# Reshaping a minibinder against a cold-shock protein

The target is a cold-shock protein from Hyphomicrobiales, and the binder is a helical design of 93 residues. All structures here are modelled, so every effect on binding is a prediction rather than a measurement.

Target sequence: MQPYSARAPAAVTPHGIFIQPDDGGADVFVHISAVERAGLRGLNDGQKIKYEIVQDRRSGKSSADNLSVD

Starting design: NREIRILLEQLKRLLESKGIGLKEENIRGFIFLIRQVEVQPSSKAIKGLKDMAKILEDELRKVESERGRRIIRRMIRLIKRVIEVFNEEAARQ

Predicted starting complex, target first:
Amino acid sequence: MQPYSARAPAAVTPHGIFIQPDDGGADVFVHISAVERAGLRGLNDGQKIKYEIVQDRRSGKSSADNLSVD
Amino acid sequence: NREIRILLEQLKRLLESKGIGLKEENIRGFIFLIRQVEVQPSSKAIKGLKDMAKILEDELRKVESERGRRIIRRMIRLIKRVIEVFNEEAARQ
Repeated sequence: MQPYSARAPAAVTPHGIFIQPDDGGADVFVHISAVERAGLRGLNDGQKIKYEIVQDRRSGKSSADNLSVD
Repeated sequence: NREIRILLEQLKRLLESKGIGLKEENIRGFIFLIRQVEVQPSSKAIKGLKDMAKILEDELRKVESERGRRIIRRMIRLIKRVIEVFNEEAARQ
């Protein structure tokens, strides 16, 4: 179960996307690998997604993973 | 916009060319970015295309193959044309 929800995309980069949490927190990064794992081709502006927060072992920073769309 | 879709298709075909000399992770990210513009050409997605063009300009100085450089130059021209068409469309709004 994905405890978080957000609107995508907040920003689009060649490395992934930033999503805007529904709770008003700071934008969260989603690596392209996570988008591909979710089977997503692309996201409409304002698309609601559910996600989990994971720790990136390389940077120690949080990112979104285990995405799903309604 | 039909012209944007045609330009993006040409760009995808160039990215699928073998032997360009680009890193595979960059190719994957570029294809994803093109798909985002295809889904919805937005200021956010266009900003991403500008970032892509900057990365490609850096790669142009590194890639040793003349064929690879020709492909990269064409990709940059296509990106600039997409941005131009998007800006023209926005100005009409």

The binder lays helix 2 across the target. Its F32 rests on target I17, I32 and V35, while F30 and L33 meet target P14. Binder Q36 and Q40 hydrogen-bond to the backbone of target L43 and D45, and binder R28, E38 and K44 form salt bridges with target E36, R41 and D45, respectively.

Replacements are always in the binder. Each mutant is built from, and compared with, the best design so far, called the incumbent.

## I31G, V37A and S43A

How does this mutant compare with the starting design?

Prediction: It probably outperforms it, and becomes the incumbent.

None of these positions, in helices 2 and 3, holds a steady target contact before or after. Binder R35, previously just a like charge near target R41, now hydrogen-bonds to that residue's backbone and pairs with target E36. Smaller side chains may let helix 2 settle differently, though no single replacement can take the credit.

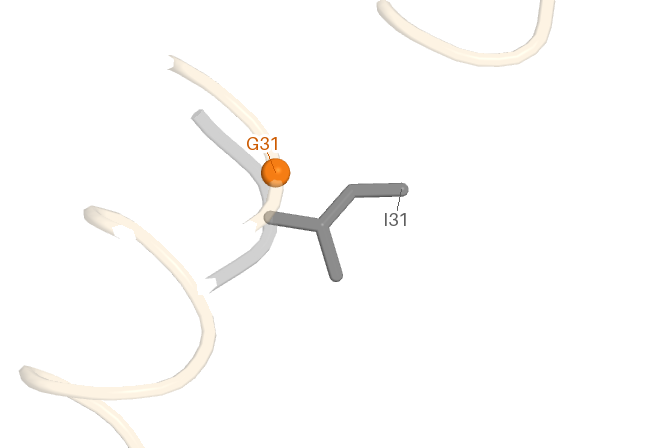
Binder I31G, with no target residue near enough to draw; close-ups show old side chains in gray, new ones in orange and target residues in blue. Only one of the repeated predictions is pictured each time, with dashes for its possible hydrogen bonds; the text follows the consensus of the predictions, so the two can differ.

## F32L, Q40H and S42Y

In the model, do these replacements tighten or loosen the complex?

Prediction: They loosen it, so the incumbent stays.

Binder L32 keeps target G16, I17 and I32 but misses V35, which the larger phenylalanine reaches. In the following loop, H40 adds contacts and Y42 finds no steady partner. Binder R35 and E38 lose their salt bridges, which, with the thinner packing, may outweigh the histidine's gains.

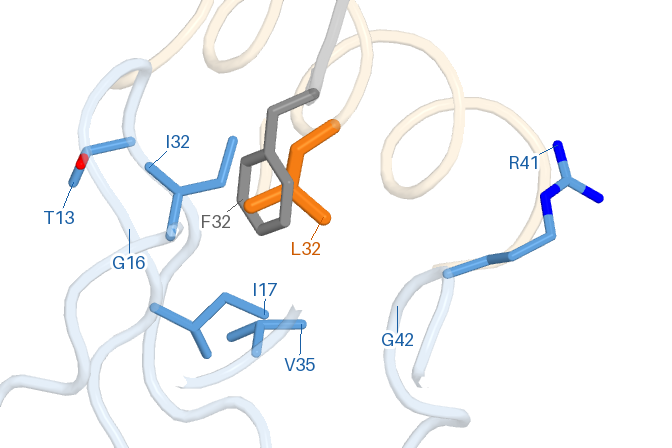
Binder F32L among target G16, I17, I32 and V35.

## R28T, G29Y and Q40S

Keep, cut or indifferent?

Prediction: Cut; binding worsens sharply.

The model finds no reliable placement for this mutant, so only the old contacts offer clues. Threonine cannot reproduce binder R28's salt bridge with target E36, and tyrosine may crowd the spot where binder G29 skims target P14 and I32. The part played by Q40S cannot be separated out.

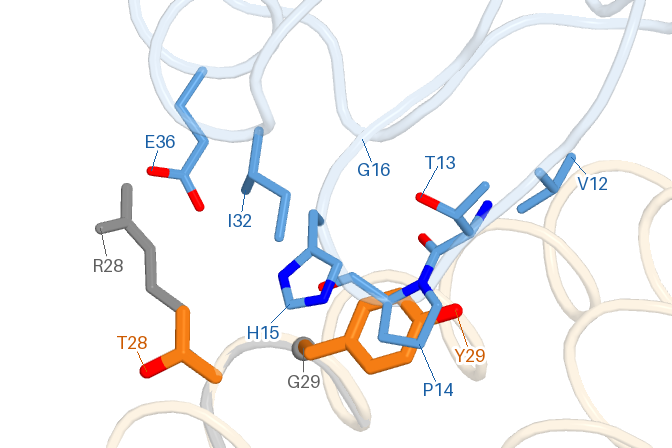
Binder R28T and G29Y, laid onto the earlier pose, near target P14, I32 and E36.

## A45V and I72T

Briefly, what do these do to binding?

Prediction: They impair it, and both are dropped.

Binder position 45, in helix 3, only grazes target V12 with either side chain, and position 72, in helix 4, has no steady target contact. Yet binder E38 loses its salt bridge and F32 lets go of target G16. Valine suits helices less than alanine, and threonine is more polar than isoleucine, so the effect may travel through the binder's fold.

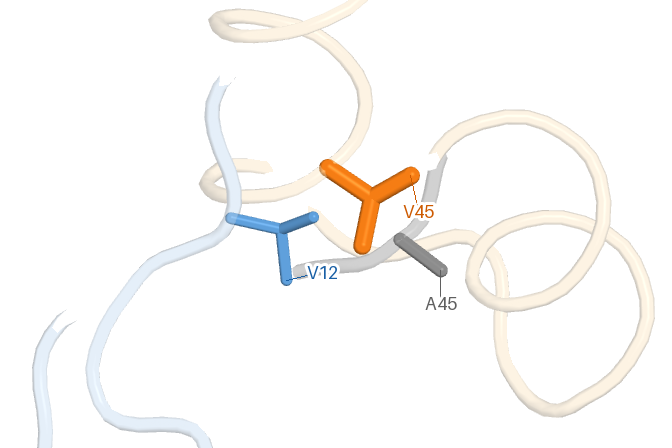
Binder A45V beside target V12.

## R28M and L33F

Does this pair hurt or help binding?

Prediction: It hurts badly, and is discarded.

No dependable docked structure emerges. Methionine keeps much of arginine's length but lacks the charge that pairs with target E36. Binder L33 lies against target V12, T13 and P14, where a rigid ring may not fit. Either could be responsible.

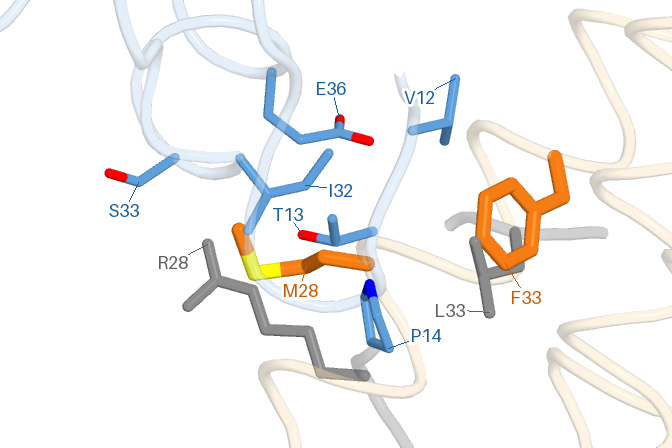
Binder L33F and R28M near target V12, T13, P14 and E36.

## S17Q and K23S

How does this mutant measure up to the incumbent?

Prediction: It probably does better, and both replacements carry forward.

These binder loop positions make no steady contact with the target in either form, and the interface contacts stay the same. They do not explain the gain.

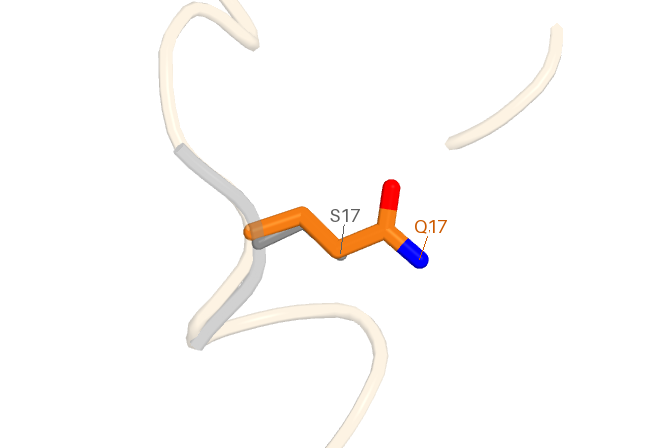
Binder S17Q, with no target residue close enough to draw.

## Q10E and A45V

Is the modelled complex tighter or looser with these?

Prediction: It is much looser, and neither is kept.

Binder E10 adds a negative charge to helix 1 without engaging the target, and V45 again only brushes target V12. Binder Q36 loses its packing on target V12, and V39 on target G42. This suggests a shifted helix 2, but hardly explains so large a drop.

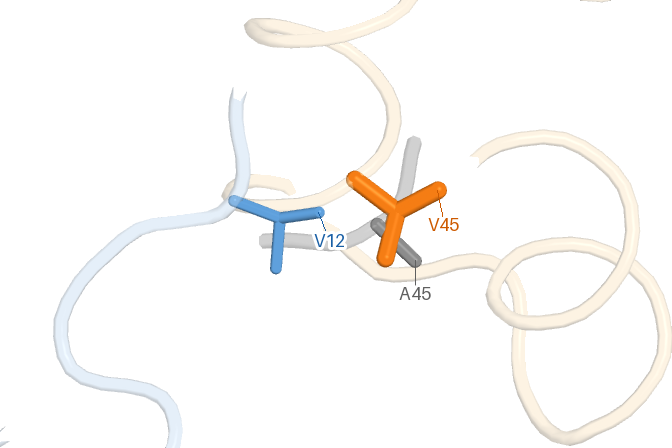
Binder A45V next to target V12.

## R28D, F32I and Q40D

What is the call: keep, cut or indifferent?

Prediction: Cut; binding is far weaker.

The model cannot settle on a pose. Binder D28 would put a negative charge near target E36, and D40 another near target D45. Isoleucine also has less reach than binder F32 across its hydrophobic patch. All are plausible causes, and none is isolated.

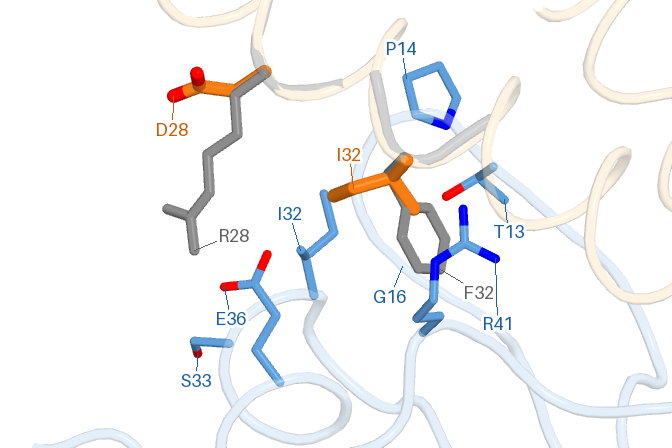
Binder F32I and R28D, laid onto the earlier pose, near target G16, I32 and E36.

## G29I and E38N

In short, what happens to binding?

Prediction: It is severely impaired, so the incumbent stands.

Binder I29 packs against target P14, where glycine makes only a glancing contact. Neutral N38 gives up the salt bridge and scarcely reaches target R41. Bulk at 29 may prop helix 2 away from the target, so an added contact need not be a benefit.

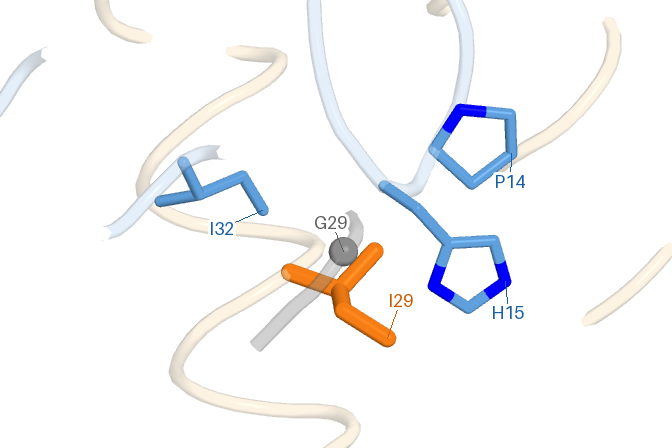
Binder G29I beside target P14, H15 and I32.

## L33V, E38W and A45V

Do these help or hurt?

Prediction: They hurt binding, and are set aside.

The shorter binder V33 keeps target P14 but loses V12 and T13. Binder W38 makes no steady contact in place of the bridge to target R41, and R35 loses its bridge to target E36. Weaker charge pairing may contribute, as may V45, which still just grazes target V12.

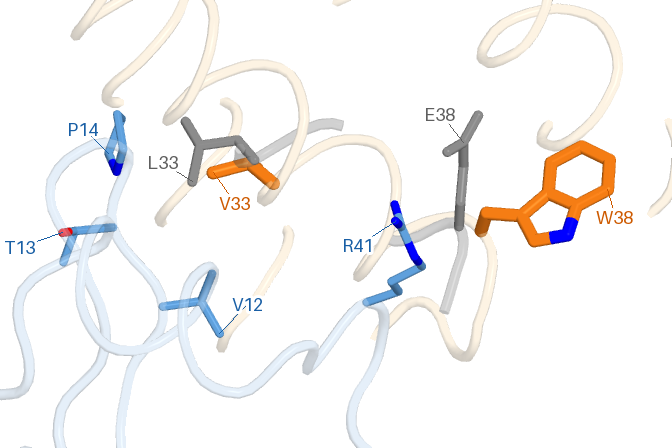
Binder L33V and E38W near target V12, T13, P14 and R41.

## F30L, D51E and A90V

How does this mutant fare against the incumbent?

Prediction: It probably outperforms it, and takes its place.

Binder E51, one carbon longer than aspartate, reaches from helix 3 to target P14, and neighbouring M52 joins it. Binder E25 gains a hydrogen bond to target H15 and R28 packs on target I32, although L33 releases target V12 and T13. Positions 30 and 90 have no steady target contact. Better cover around P14 may help, but the replacements are not tested separately.

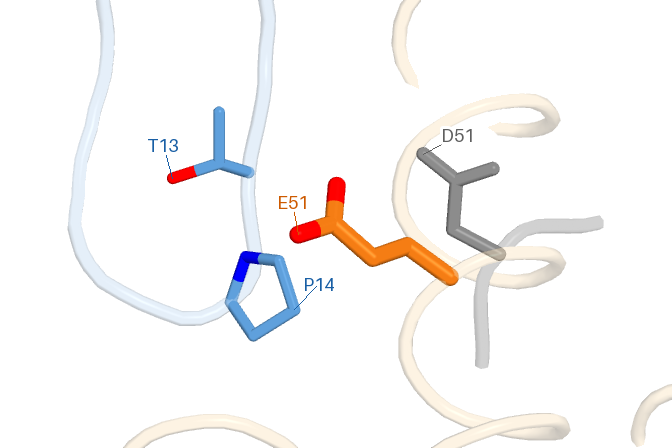
Binder D51E beside target T13 and P14.

## R35S, Q40L and E51R

Does the modelled complex tighten or loosen?

Prediction: It loosens greatly, and the mutant is rejected.

No trustworthy pose results. Serine is too short and uncharged to replace binder R35, which bridges to target E36 and lies along target R41. Binder L40 would bring a greasy side chain to polar target N44 and D45, while R51 reverses the charge beside target P14. Any of these might matter.

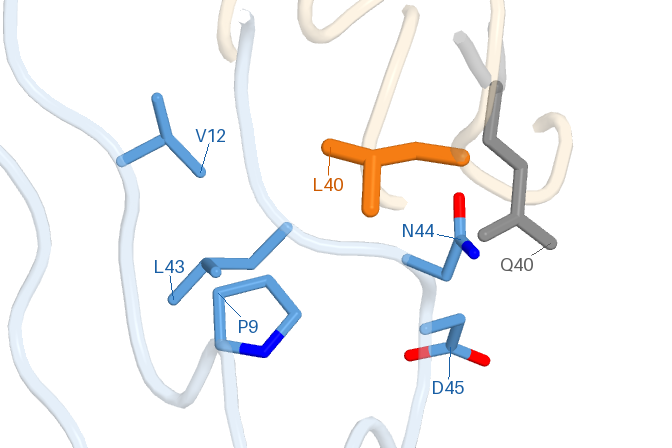
Binder Q40L near target L43, N44 and D45.

## F32M, L33F and E51V

Keep these, cut them, or does it make no difference?

Prediction: Cut; binding falls steeply.

Again the binder's placement is uncertain. Flexible methionine replaces the broad ring of binder F32, and both F33 and V51 alter side chains touching target P14. L33F has now appeared in two mutants without a settled pose, which makes it suspect, though it never acts alone.

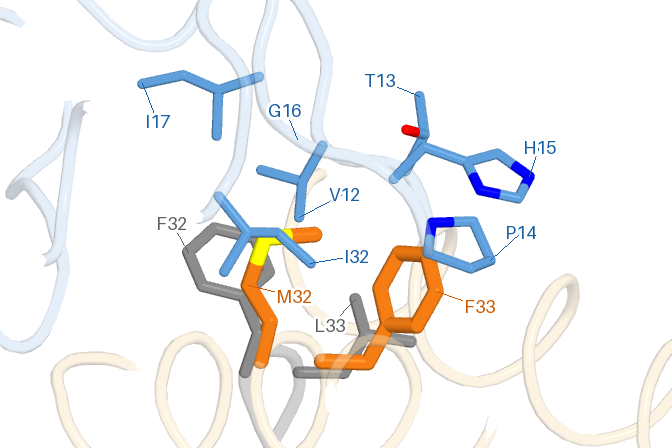
Binder F32M and L33F, laid onto the earlier pose, near target P14, G16, I17 and I32.

## A37V, V39Y and E51D

Briefly, how does binding respond?

Prediction: There is little or no effect, so the incumbent remains.

Binder Y39 adds target L43 to valine's contacts with R41 and G42. Binder D51 still touches target P14, and V37 has no steady target contact. Binder E38 loses its salt bridge, so either gains offset losses or that bridge is not essential.

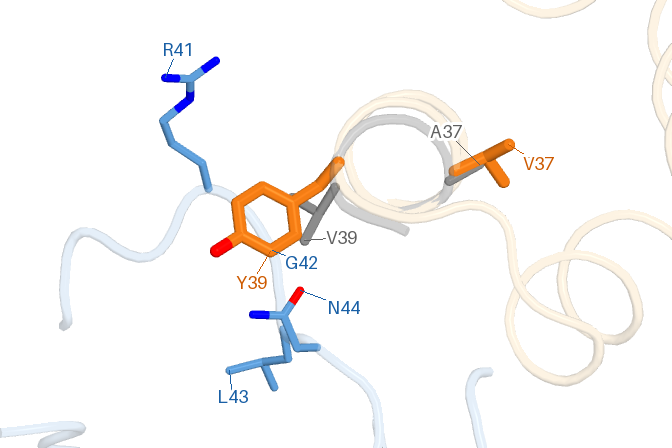
Binder V39Y and A37V near target R41, G42, L43 and N44.

## Q17V, K18P and V39I

Does this set hurt or help?

Prediction: It hurts binding, and is not carried forward.

Binder I39 extends its packing to target N44, and K44 regains a salt bridge with target D45, so the contacts do not account for the decline. Binder positions 17 and 18 stay off the interface, but proline restricts the backbone and might strain their loop.

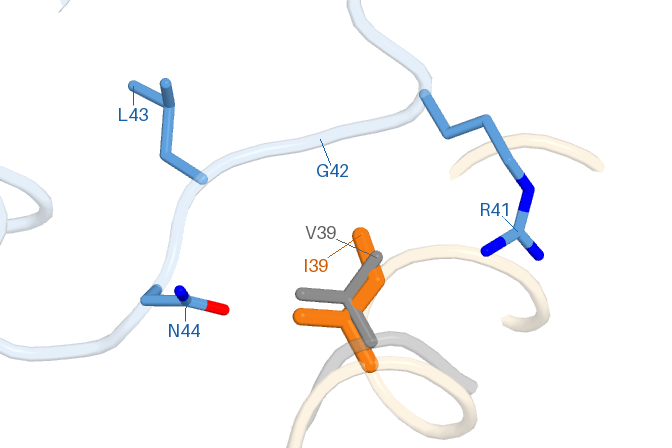
Binder V39I against target R41, G42 and N44.

## E38W, Q40I and M52V

Where does this mutant stand relative to the incumbent?

Prediction: It probably falls far short, and is dropped.

Binder W38 again finds no steady partner. Binder I40 packs on target L43 and N44 but lacks the hydrogen bond to the backbone of D45, while V52 keeps touching target P14. Losing polar links to both target R41 and D45 is a plausible cause.

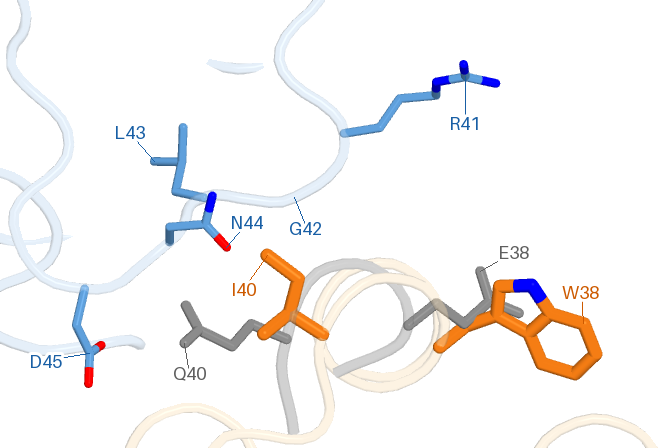
Binder Q40I and E38W near target R41, L43, N44 and D45.

## N1S and Q40S

In the model, is this complex tighter or looser?

Prediction: It is tighter, and the mutant becomes the incumbent.

Binder S40 keeps the hydrogen bond to target D45's backbone and the packing on N44. Binder K44 pairs with target D45, and V39 reaches target L43, perhaps because serine leaves more room. Position 1 has no steady target contact, though it may still contribute. The earlier setback involving Q40S therefore points more toward R28T or G29Y.

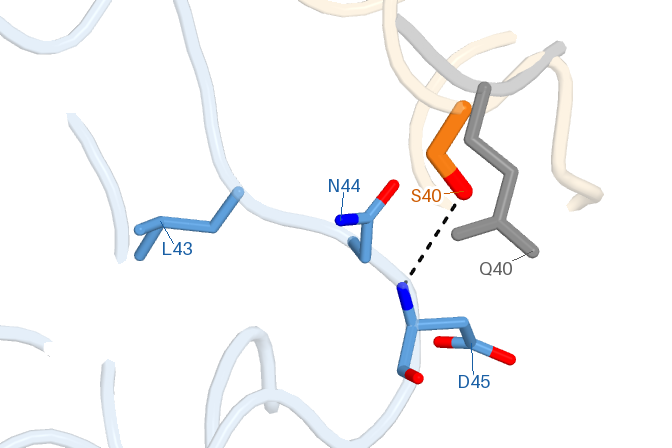
Binder Q40S beside target L43, N44 and D45.

## The resulting design

The best design overall carries N1S, S17Q, K23S, F30L, I31G, V37A, Q40S, S43A, D51E and A90V. It is predicted to bind far better than the start, with a confidently modelled interface.

Final design: SREIRILLEQLKRLLEQKGIGLSEENIRGLGFLIRQAEVSPSAKAIKGLKEMAKILEDELRKVESERGRRIIRRMIRLIKRVIEVFNEEVARQ

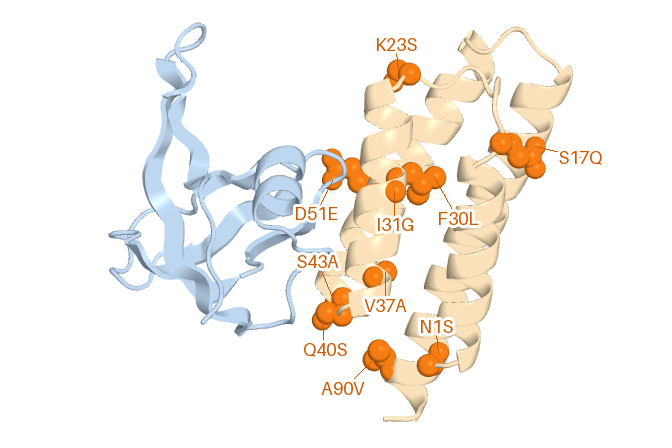
The whole final complex, with the target pale blue, the binder pale orange and side chains that differ from the start as orange spheres.

## What this target wants

The predictions favor a broad aromatic side chain at binder position 32, covering target G16, I17, I32 and V35. Around target P14 they favor leucine at 33, supported by E51, M52 and I55 from helix 3, with glycine leaving room at 29.

Matching charges surround this packing: binder R28 and R35 for target E36, E38 for target R41, and K44 for target D45. Along the target's loop, the predictions favor binder Q36 bonding to the L43 backbone, valine at 39, and a small polar serine at 40 bonding to the D45 backbone.

They disfavor removing the arginines at 28 and 35, replacing F32 or E38, adding bulk at 29 or 33, placing greasy or acidic residues at 40, and valine at 45. Every mutant combines replacements, so these warnings describe patterns rather than isolated effects.